The target was the cyanobacterial RuBisCO chaperone RbcX.

Target sequence: MDLRQIAKDTTKTLISYLTYQAVRTVIGQLRETDPPRSFWLHQFSSKESIQDGEAYVQALFKEQPDLAFRILTVREHLAQEIADYLPEMLRSTMQQVNTEQRRQQLERMTHLSQDISSGQPEQWVDGEPADTDVEGN

Starting minibinder: NKNLNDDDLEKIFIKLVKNSIKLRKLIKEIDKESDSKKKKKLLIIAQKLKRKIKAFERIMKKEFKEFKKAQ

Predicted starting complex, target first:
């Protein structure tokens, strides 16, 4: 096991946990506003491996792009809450997560209009093998 | 401990992040270290932190199983 693999494993674990918490949050919100969609998302989450957060989000984009985008937004908010409690090193990790989310959101906005909530499978960091730094957002 | 609430999950997540920070800091030190003996010692410590990270990941996976069973 080399150092890059260890770093990628820890980043993937953090992102997957934040994704899991974001999904729980959105399911809870939908139970109040749209119970059929809440049930659907819960069932979808049982079929897809939520333990791999990036794969989960990619699969969700294919079926319900609006929910996938919403989950990414909630994940960013959860990441910022945690960053407020933790030291500078965590802030750097969370910046990587937030930068990729912003890049995806900007790409969706440059496709114009709200109608482009397409099921585009976004491979933001390609993240398993690549050790990607913060890009200019 | 089978019914984790939001506070319990937050505590588990914070521990995961703390160990992840330590691991990333240690990786930077390993990259800067030129002495192969010191590198080996640092790598052993990094593997211990990785085991702790995997232990917290198992707790996450257990929570996911209970989420699936709530069907």
């Amino acid at each position: 096991m080399d150092l890059r693999q260890i770093a990628k494993d820890t980043t993937k674990t953090l992102i997957s946990y934040l994704t899991y918490q974001a999904v729980r949050t959105v399911i809870g919100q939908l139970r109040e506003t749209d119970p059929p969609r809440s049930f659907w998302l819960h069932q979808f989450s049982s079929k897809e491996s939520i333990q791999d957060g990036e794969a989960y989000v990619q699969a969700l984009f294919k079926e319900q792009p609006d929910l996938a985008f919403r989950i990414l937004t909630v994940r960013e908010h959860l990441a910022q809450e945690i960053a407020d409690y933790l030291p500078e090193m965590l802030r750097s990790t969370m910046q990587q997560v937030n930068t990729e989310q912003r890049r995806q959101q900007l790409e969706r906005m440059t496709h114009l209009s709200q109608d482009i909530s397409s099921g585009q499978p976004e491979q933001w960091v390609d993240g398993e093998p690549a050790d990607t730094d913060v890009e200019g957002n | 401990n089978k019914n984790l609430n939001d506070d319990d999950l937050e505590k588990i997540f914070i521990k995961l992040v703390k160990n992840s920070i330590k691991l990333r800091k240690l990786i930077k030190e390993i990259d800067k270290e030129s002495d192969s003996k010191k590198k080996k010692k640092l790598l052993i410590i990094a593997q211990k932190l990785k085991r702790k990270i995997k232990a917290f990941e198992r707790i996450m996976k257990k929570e996911f199983k209970e989420f699936k069973k709530a069907q």

All structures and binding effects described here were predicted computationally, not measured in experiments.

## Design 1: E57Q

Binder Glu57, in helix 2, rested against target Thr13. Under E57Q, predicted affinity hardly moved, and the starting binder remained the parent sequence. Glutamine kept that contact and hydrogen-bonded to target Thr10, suggesting that a neutral polar group served as well as an acid.

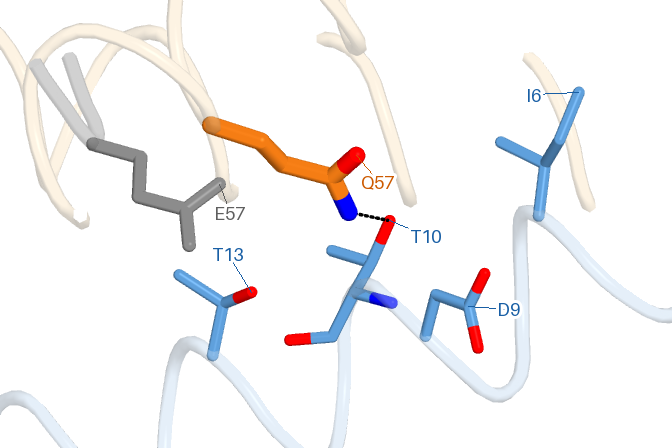
E57Q beside target Thr10 and Thr13, with the old side chain gray, the new one orange and target residues blue. Throughout, dashed lines are the polar contacts of just the one model drawn; the text goes by what most predictions agree on, which may be fewer bonds.

## Design 2: I21L and I27M

In binder helix 1, Ile21 touched target Pro87 and Leu90, while Ile27 touched target Leu3, Ile6 and Ala7. What I21L and I27M did together was leave predicted affinity about level, and neither was kept. The binder shifted, with leucine retaining only target Pro87 and methionine only target Leu3. New contacts elsewhere, at target Tyr20, Val23 and Gln51, may have offset the losses.

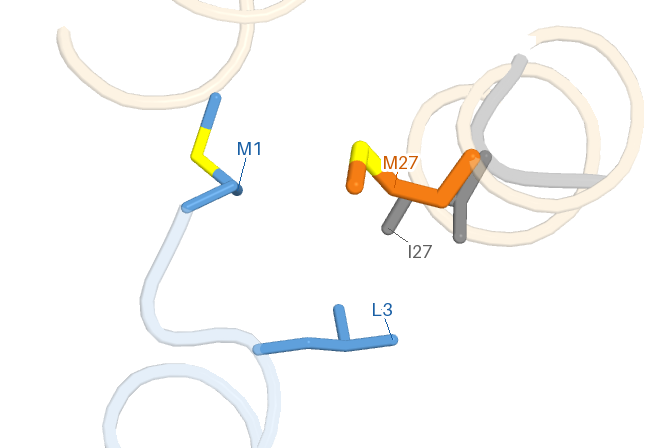
I27M near target Met1 and Leu3, with the old binder overlaid on the new pose.

## Design 3: L9K

Binder Leu9, in helix 1, made a backbone hydrogen bond with target Tyr17. L9K was flagged as probably tighter than the parent sequence in the predictions, and was carried forward. The binder shifted, placing the lysine near positively charged target Arg24, which lost its salt bridge to binder Asp6. Binder Leu23 gained contact with target Ala7, but these changes did not readily explain the improvement.

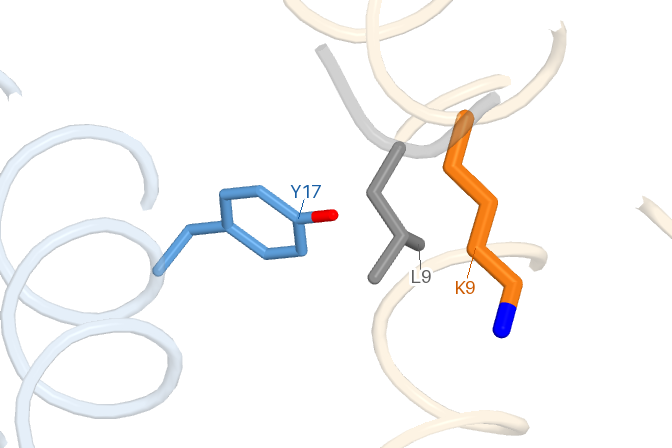
L9K beside target Tyr17, with the old binder overlaid on the new pose.

## Design 4: E63K

The substitution E63K was made in helix 2, where binder Glu63 hydrogen-bonded to target Tyr17 and met target Tyr20 through packing and a backbone hydrogen bond. The predicted outcome for binding was a steep decline, so glutamate stayed. The variant could not be placed reliably on the target. Lysine cannot accept hydrogen bonds as a carboxylate does, and may also have been repelled by nearby target Arg24.

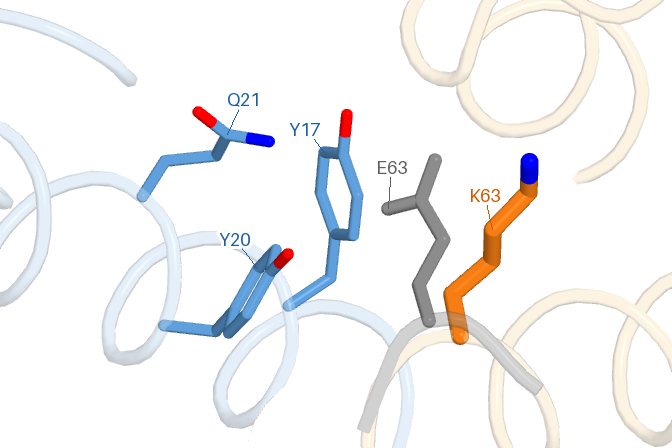
E63K near target Tyr17, Tyr20 and Gln21.

## Design 5: F64M

Binder Phe64, in helix 2, lay against target Tyr20, Ile50 and Gln51. When F64M was introduced, the computed verdict for binding was improvement, and the substitution joined the parent sequence. Methionine kept those partners and also reached target Ser16 and Tyr17, while binder Lys61 gained a backbone hydrogen bond with target Gln51. A flexible hydrophobic chain probably fitted this surface better than a rigid ring.

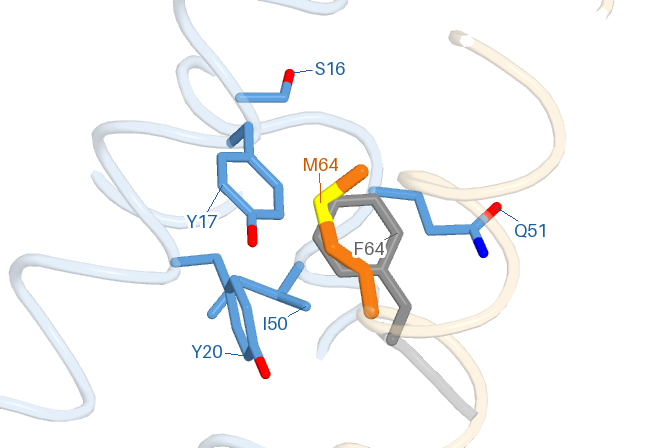
F64M among target Ser16, Tyr17, Tyr20, Ile50 and Gln51.

## Design 6: L23S and E57Q

Binder Leu23, in helix 1, touched target Ile6 and Ala7; binder Glu57 hydrogen-bonded to target Thr10 and touched Thr13. When it came to L23S with E57Q, predicted binding got worse, and both were dropped. Serine contacted target Leu3 instead, and glutamine hydrogen-bonded to target Thr13 and the Asp9 backbone. Since E57Q alone had been neutral, lost leucine packing was the likelier cause, although L23S was never tested separately.

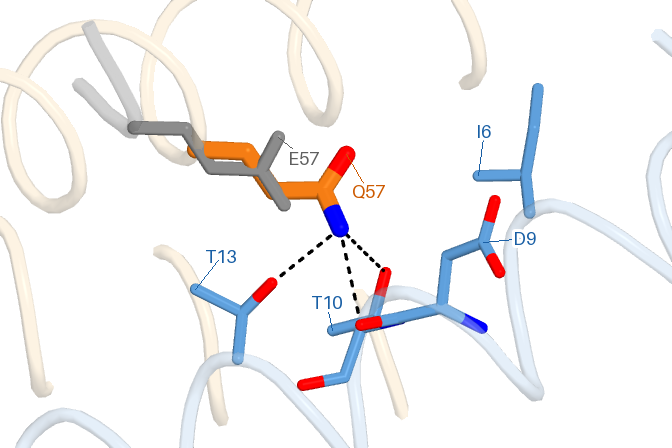
E57Q near target Asp9, Thr10 and Thr13.

## Design 7: K9V

Binder Lys9 sat near the like charge of target Arg24. Under K9V, modelled affinity moved downward, and lysine was retained. Valine packed against target Tyr17, while binder Glu63 lost its contacts with that tyrosine and its salt bridge to target Arg24. A hydrophobic residue here may have disturbed the neighboring polar contacts.

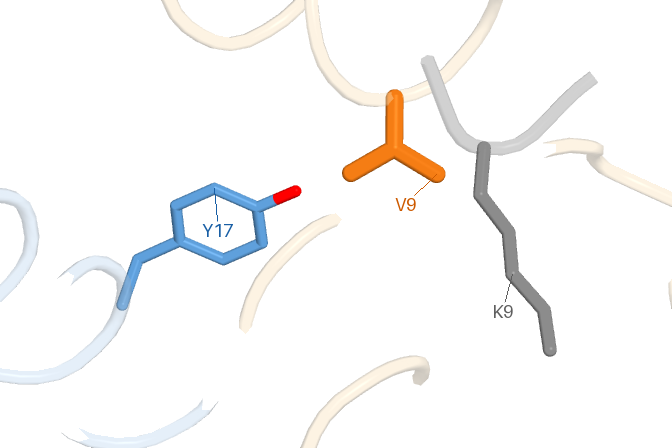
K9V beside target Tyr17.

## Design 8: L43G

Binder Leu43, in helix 2, only grazed target Leu3. What L43G did was leave expected affinity essentially unchanged, and the parent sequence stood. Glycine made no lasting contact with the target, and the leucine had probably contributed little there.

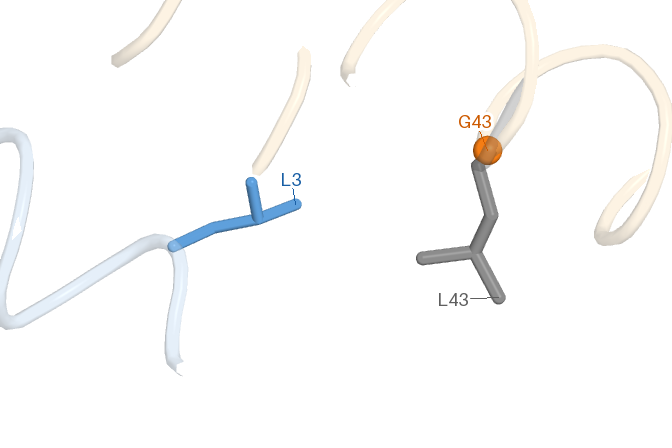
L43G near target Leu3.

## Design 9: E63D and K68Q

Binder Glu63 packed against and hydrogen-bonded to target Tyr17 and Tyr20, and formed a salt bridge with target Arg24. Farther along helix 2, binder Lys68 touched target Ser46. E63D with K68Q was flagged as probably tighter in the predictions, and both entered the parent sequence.

Aspartate held both tyrosines, while target Arg24 paired with binder Asp6 instead. Glutamine added hydrogen bonds to the target backbone at Ser45, Ser46 and Glu48, a role that suits an amide able to both donate and accept them. Either substitution, or both, could have produced the gain.

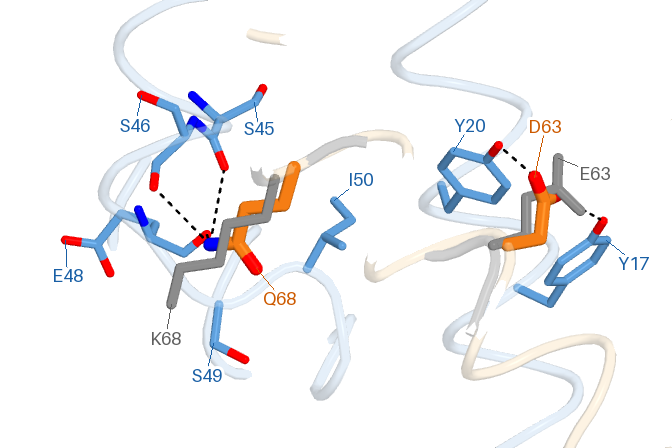
E63D and K68Q with target Tyr17, Tyr20, Ser45, Ser46 and Glu48.

## Design 10: F67M

The substitution F67M was made in helix 2, where binder Phe67 contacted target Tyr20, Val23, Arg24, Ile27, His42 and Ser45. The predicted outcome for binding was no real change, so phenylalanine stayed. Methionine reached all of these except His42, apparently covering enough of the patch to replace the ring.

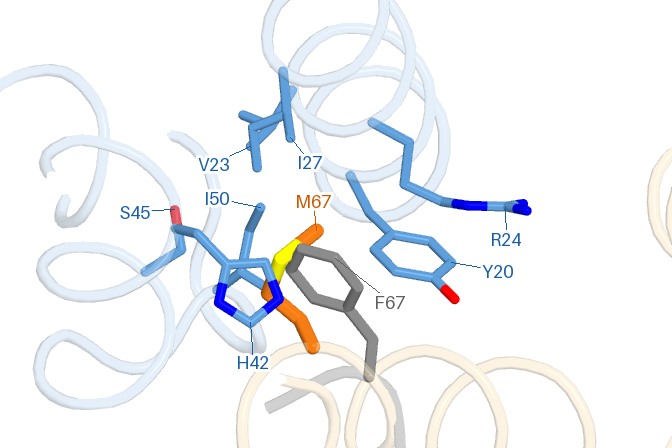
F67M among target Tyr20, Val23, Arg24, Ile27, His42 and Ser45.

## Design 11: Q71E

Gln71, in the binder's terminal loop, leaned on target His42, Gln43 and Ser46. With Q71E introduced, the computed verdict was similar binding, and the substitution was set aside. Glutamate merely brushed target His42 and Gln43, suggesting that packing at this tip mattered little.

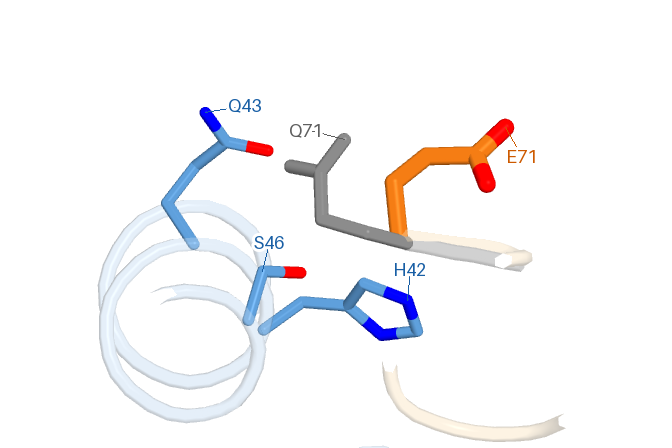
Q71E near target His42, Gln43 and Ser46.

## Design 12: M60L

Binder Met60, in helix 2, sat against target Tyr17. As for M60L, predicted binding got better, and this design became the parent sequence. Leucine touched the same tyrosine, so the contacts alone offered no explanation. Its less flexible side chain may have given up less freedom when settling against the ring.

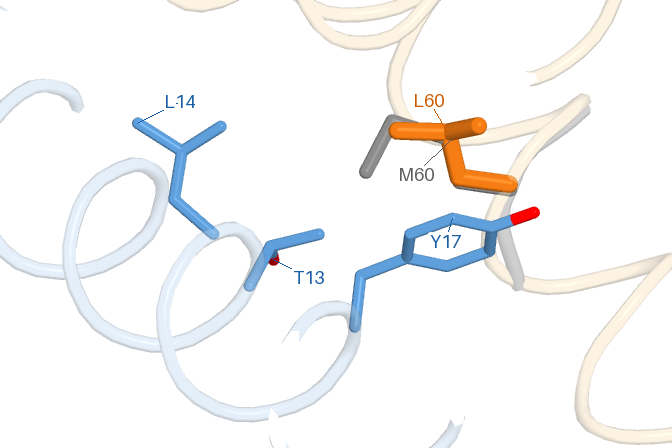
M60L beside target Thr13, Leu14 and Tyr17.

## Design 13: F67M

In the updated parent sequence, binder Phe67 touched target Tyr20, Val23, Arg24, His42 and Ser45. Under F67M, predicted affinity again held about steady, and the substitution was not adopted. Methionine kept only target Tyr20, Val23 and Ser45, perhaps the essential part of this patch.

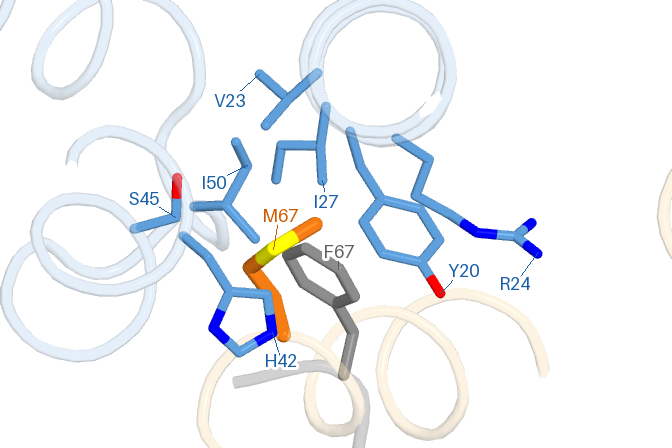
F67M with target Tyr20, Val23, Arg24, His42 and Ser45.

## Design 14: V17A

Binder Val17, in helix 1, nestled against target Leu14, Leu86 and Pro87. The effect of V17A was to leave modelled affinity much the same, and valine remained. Alanine reached only target Leu14, while binder Glu57 gained a hydrogen bond to target Thr13. The lost contacts with the target loop were apparently minor or compensated.

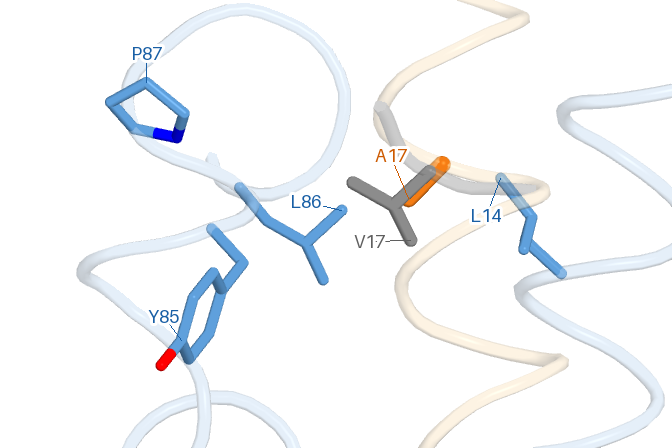
V17A near target Leu14, Leu86 and Pro87.

## Design 15: E57Q

Binder Glu57 touched target Thr10 and Thr13, hydrogen-bonding to the former. E57Q was flagged as probably indistinguishable from the parent sequence in predicted binding, and was not kept. Glutamine touched and hydrogen-bonded to target Thr13, again suggesting that the charge was dispensable beside these uncharged hydroxyls.

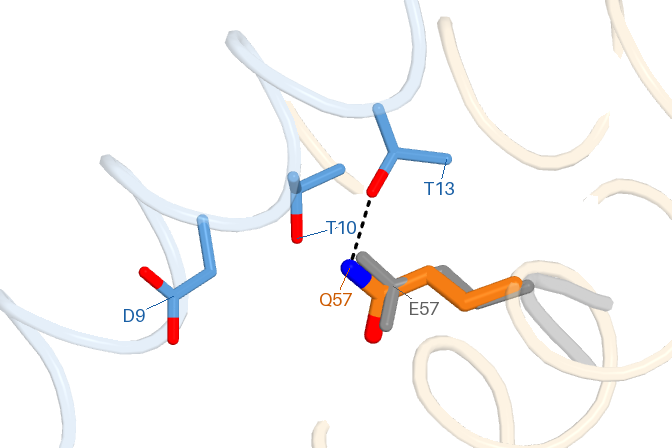
E57Q beside target Asp9, Thr10 and Thr13.

## Design 16: F67L

The substitution F67L replaced the binder ring that lay against target Tyr20, Val23, Arg24, His42 and Ser45. The computed outcome for binding was little change, and the parent sequence stood. Leucine contacted target Tyr20, Val23, Ser45 and Ile50. As with methionine, hydrophobic bulk seemed sufficient without aromaticity.

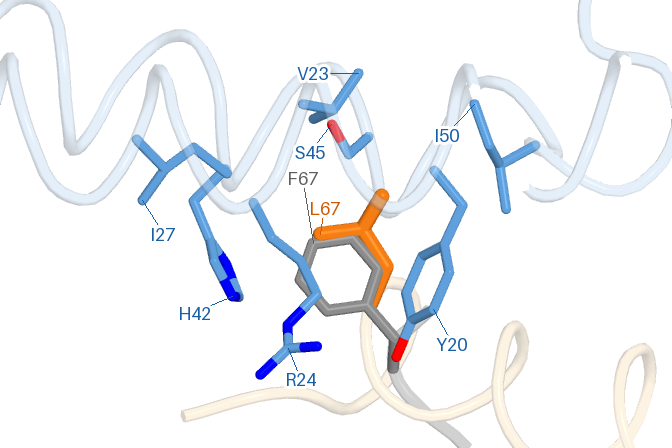
F67L among target Tyr20, Val23, Arg24, His42, Ser45 and Ile50.

## Design 17: E10Q and A70P

Binder Glu10, in helix 1, had no consistent target partner, and Ala70, in the binder's terminal loop, skimmed target His42. When E10Q and A70P were introduced, the predicted verdict for binding was no appreciable change, and neither was retained. Glutamine hydrogen-bonded to target Gln21, while proline made no stable contact. The new bond may simply have replaced one with water.

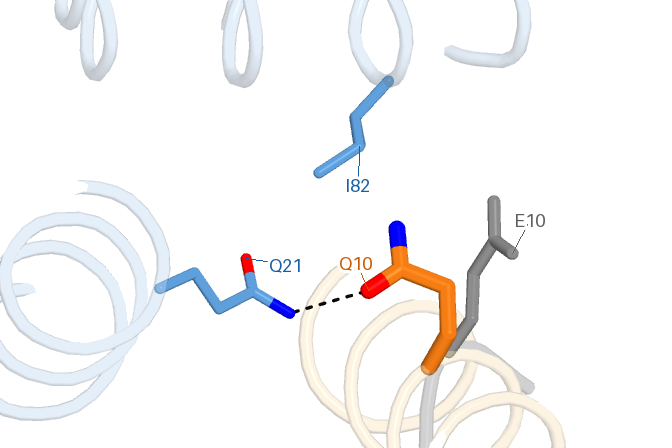
E10Q near target Gln21 and Ile82.

## What the predictions favored

The best design carried L9K, M60L, E63D, F64M and K68Q, and was predicted to bind far better than the starting binder.

Final sequence: NKNLNDDDKEKIFIKLVKNSIKLRKLIKEIDKESDSKKKKKLLIIAQKLKRKIKAFERILKKDMKEFQKAQ

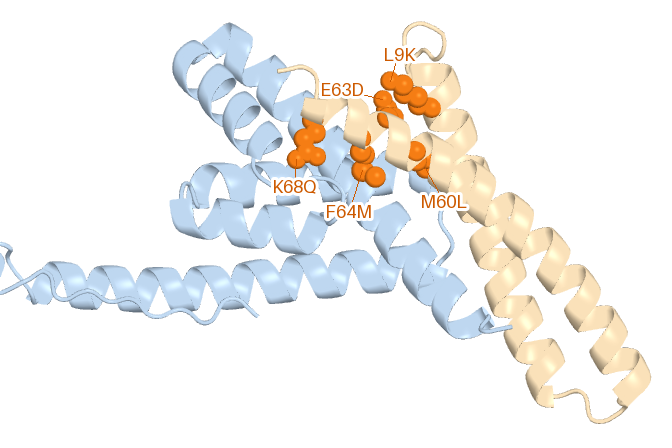
The final complex, with the target pale blue, the binder pale orange and side chains that differ from the start as orange spheres.

In the confidently modelled interface, binder helix 1 laid Phe13, Leu16, Leu23 and Ile27 along a largely hydrophobic target surface including Leu3, Ile6, Ala7, Leu14 and Leu18. Binder Arg24 hydrogen-bonded to target Thr11 and the Ala7 backbone, and binder Asp6 and Asp31 paired with target Arg24 and Arg4, respectively.

Most gains came in helix 2, around target Tyr17 and Tyr20. There the predictions favored leucine at binder position 60, methionine at 64, and aspartate at 63 together with glutamine at 68, which reached the target backbone. Binder position 67 accepted phenylalanine, methionine or leucine, position 57 accepted an acid or an amide, and positions 17, 43 and 71 tolerated the substitutions tried. In helix 1, the predictions preferred lysine to leucine or valine at position 9. They argued against lysine at 63 most strongly and, more tentatively, against a small polar replacement for binder Leu23.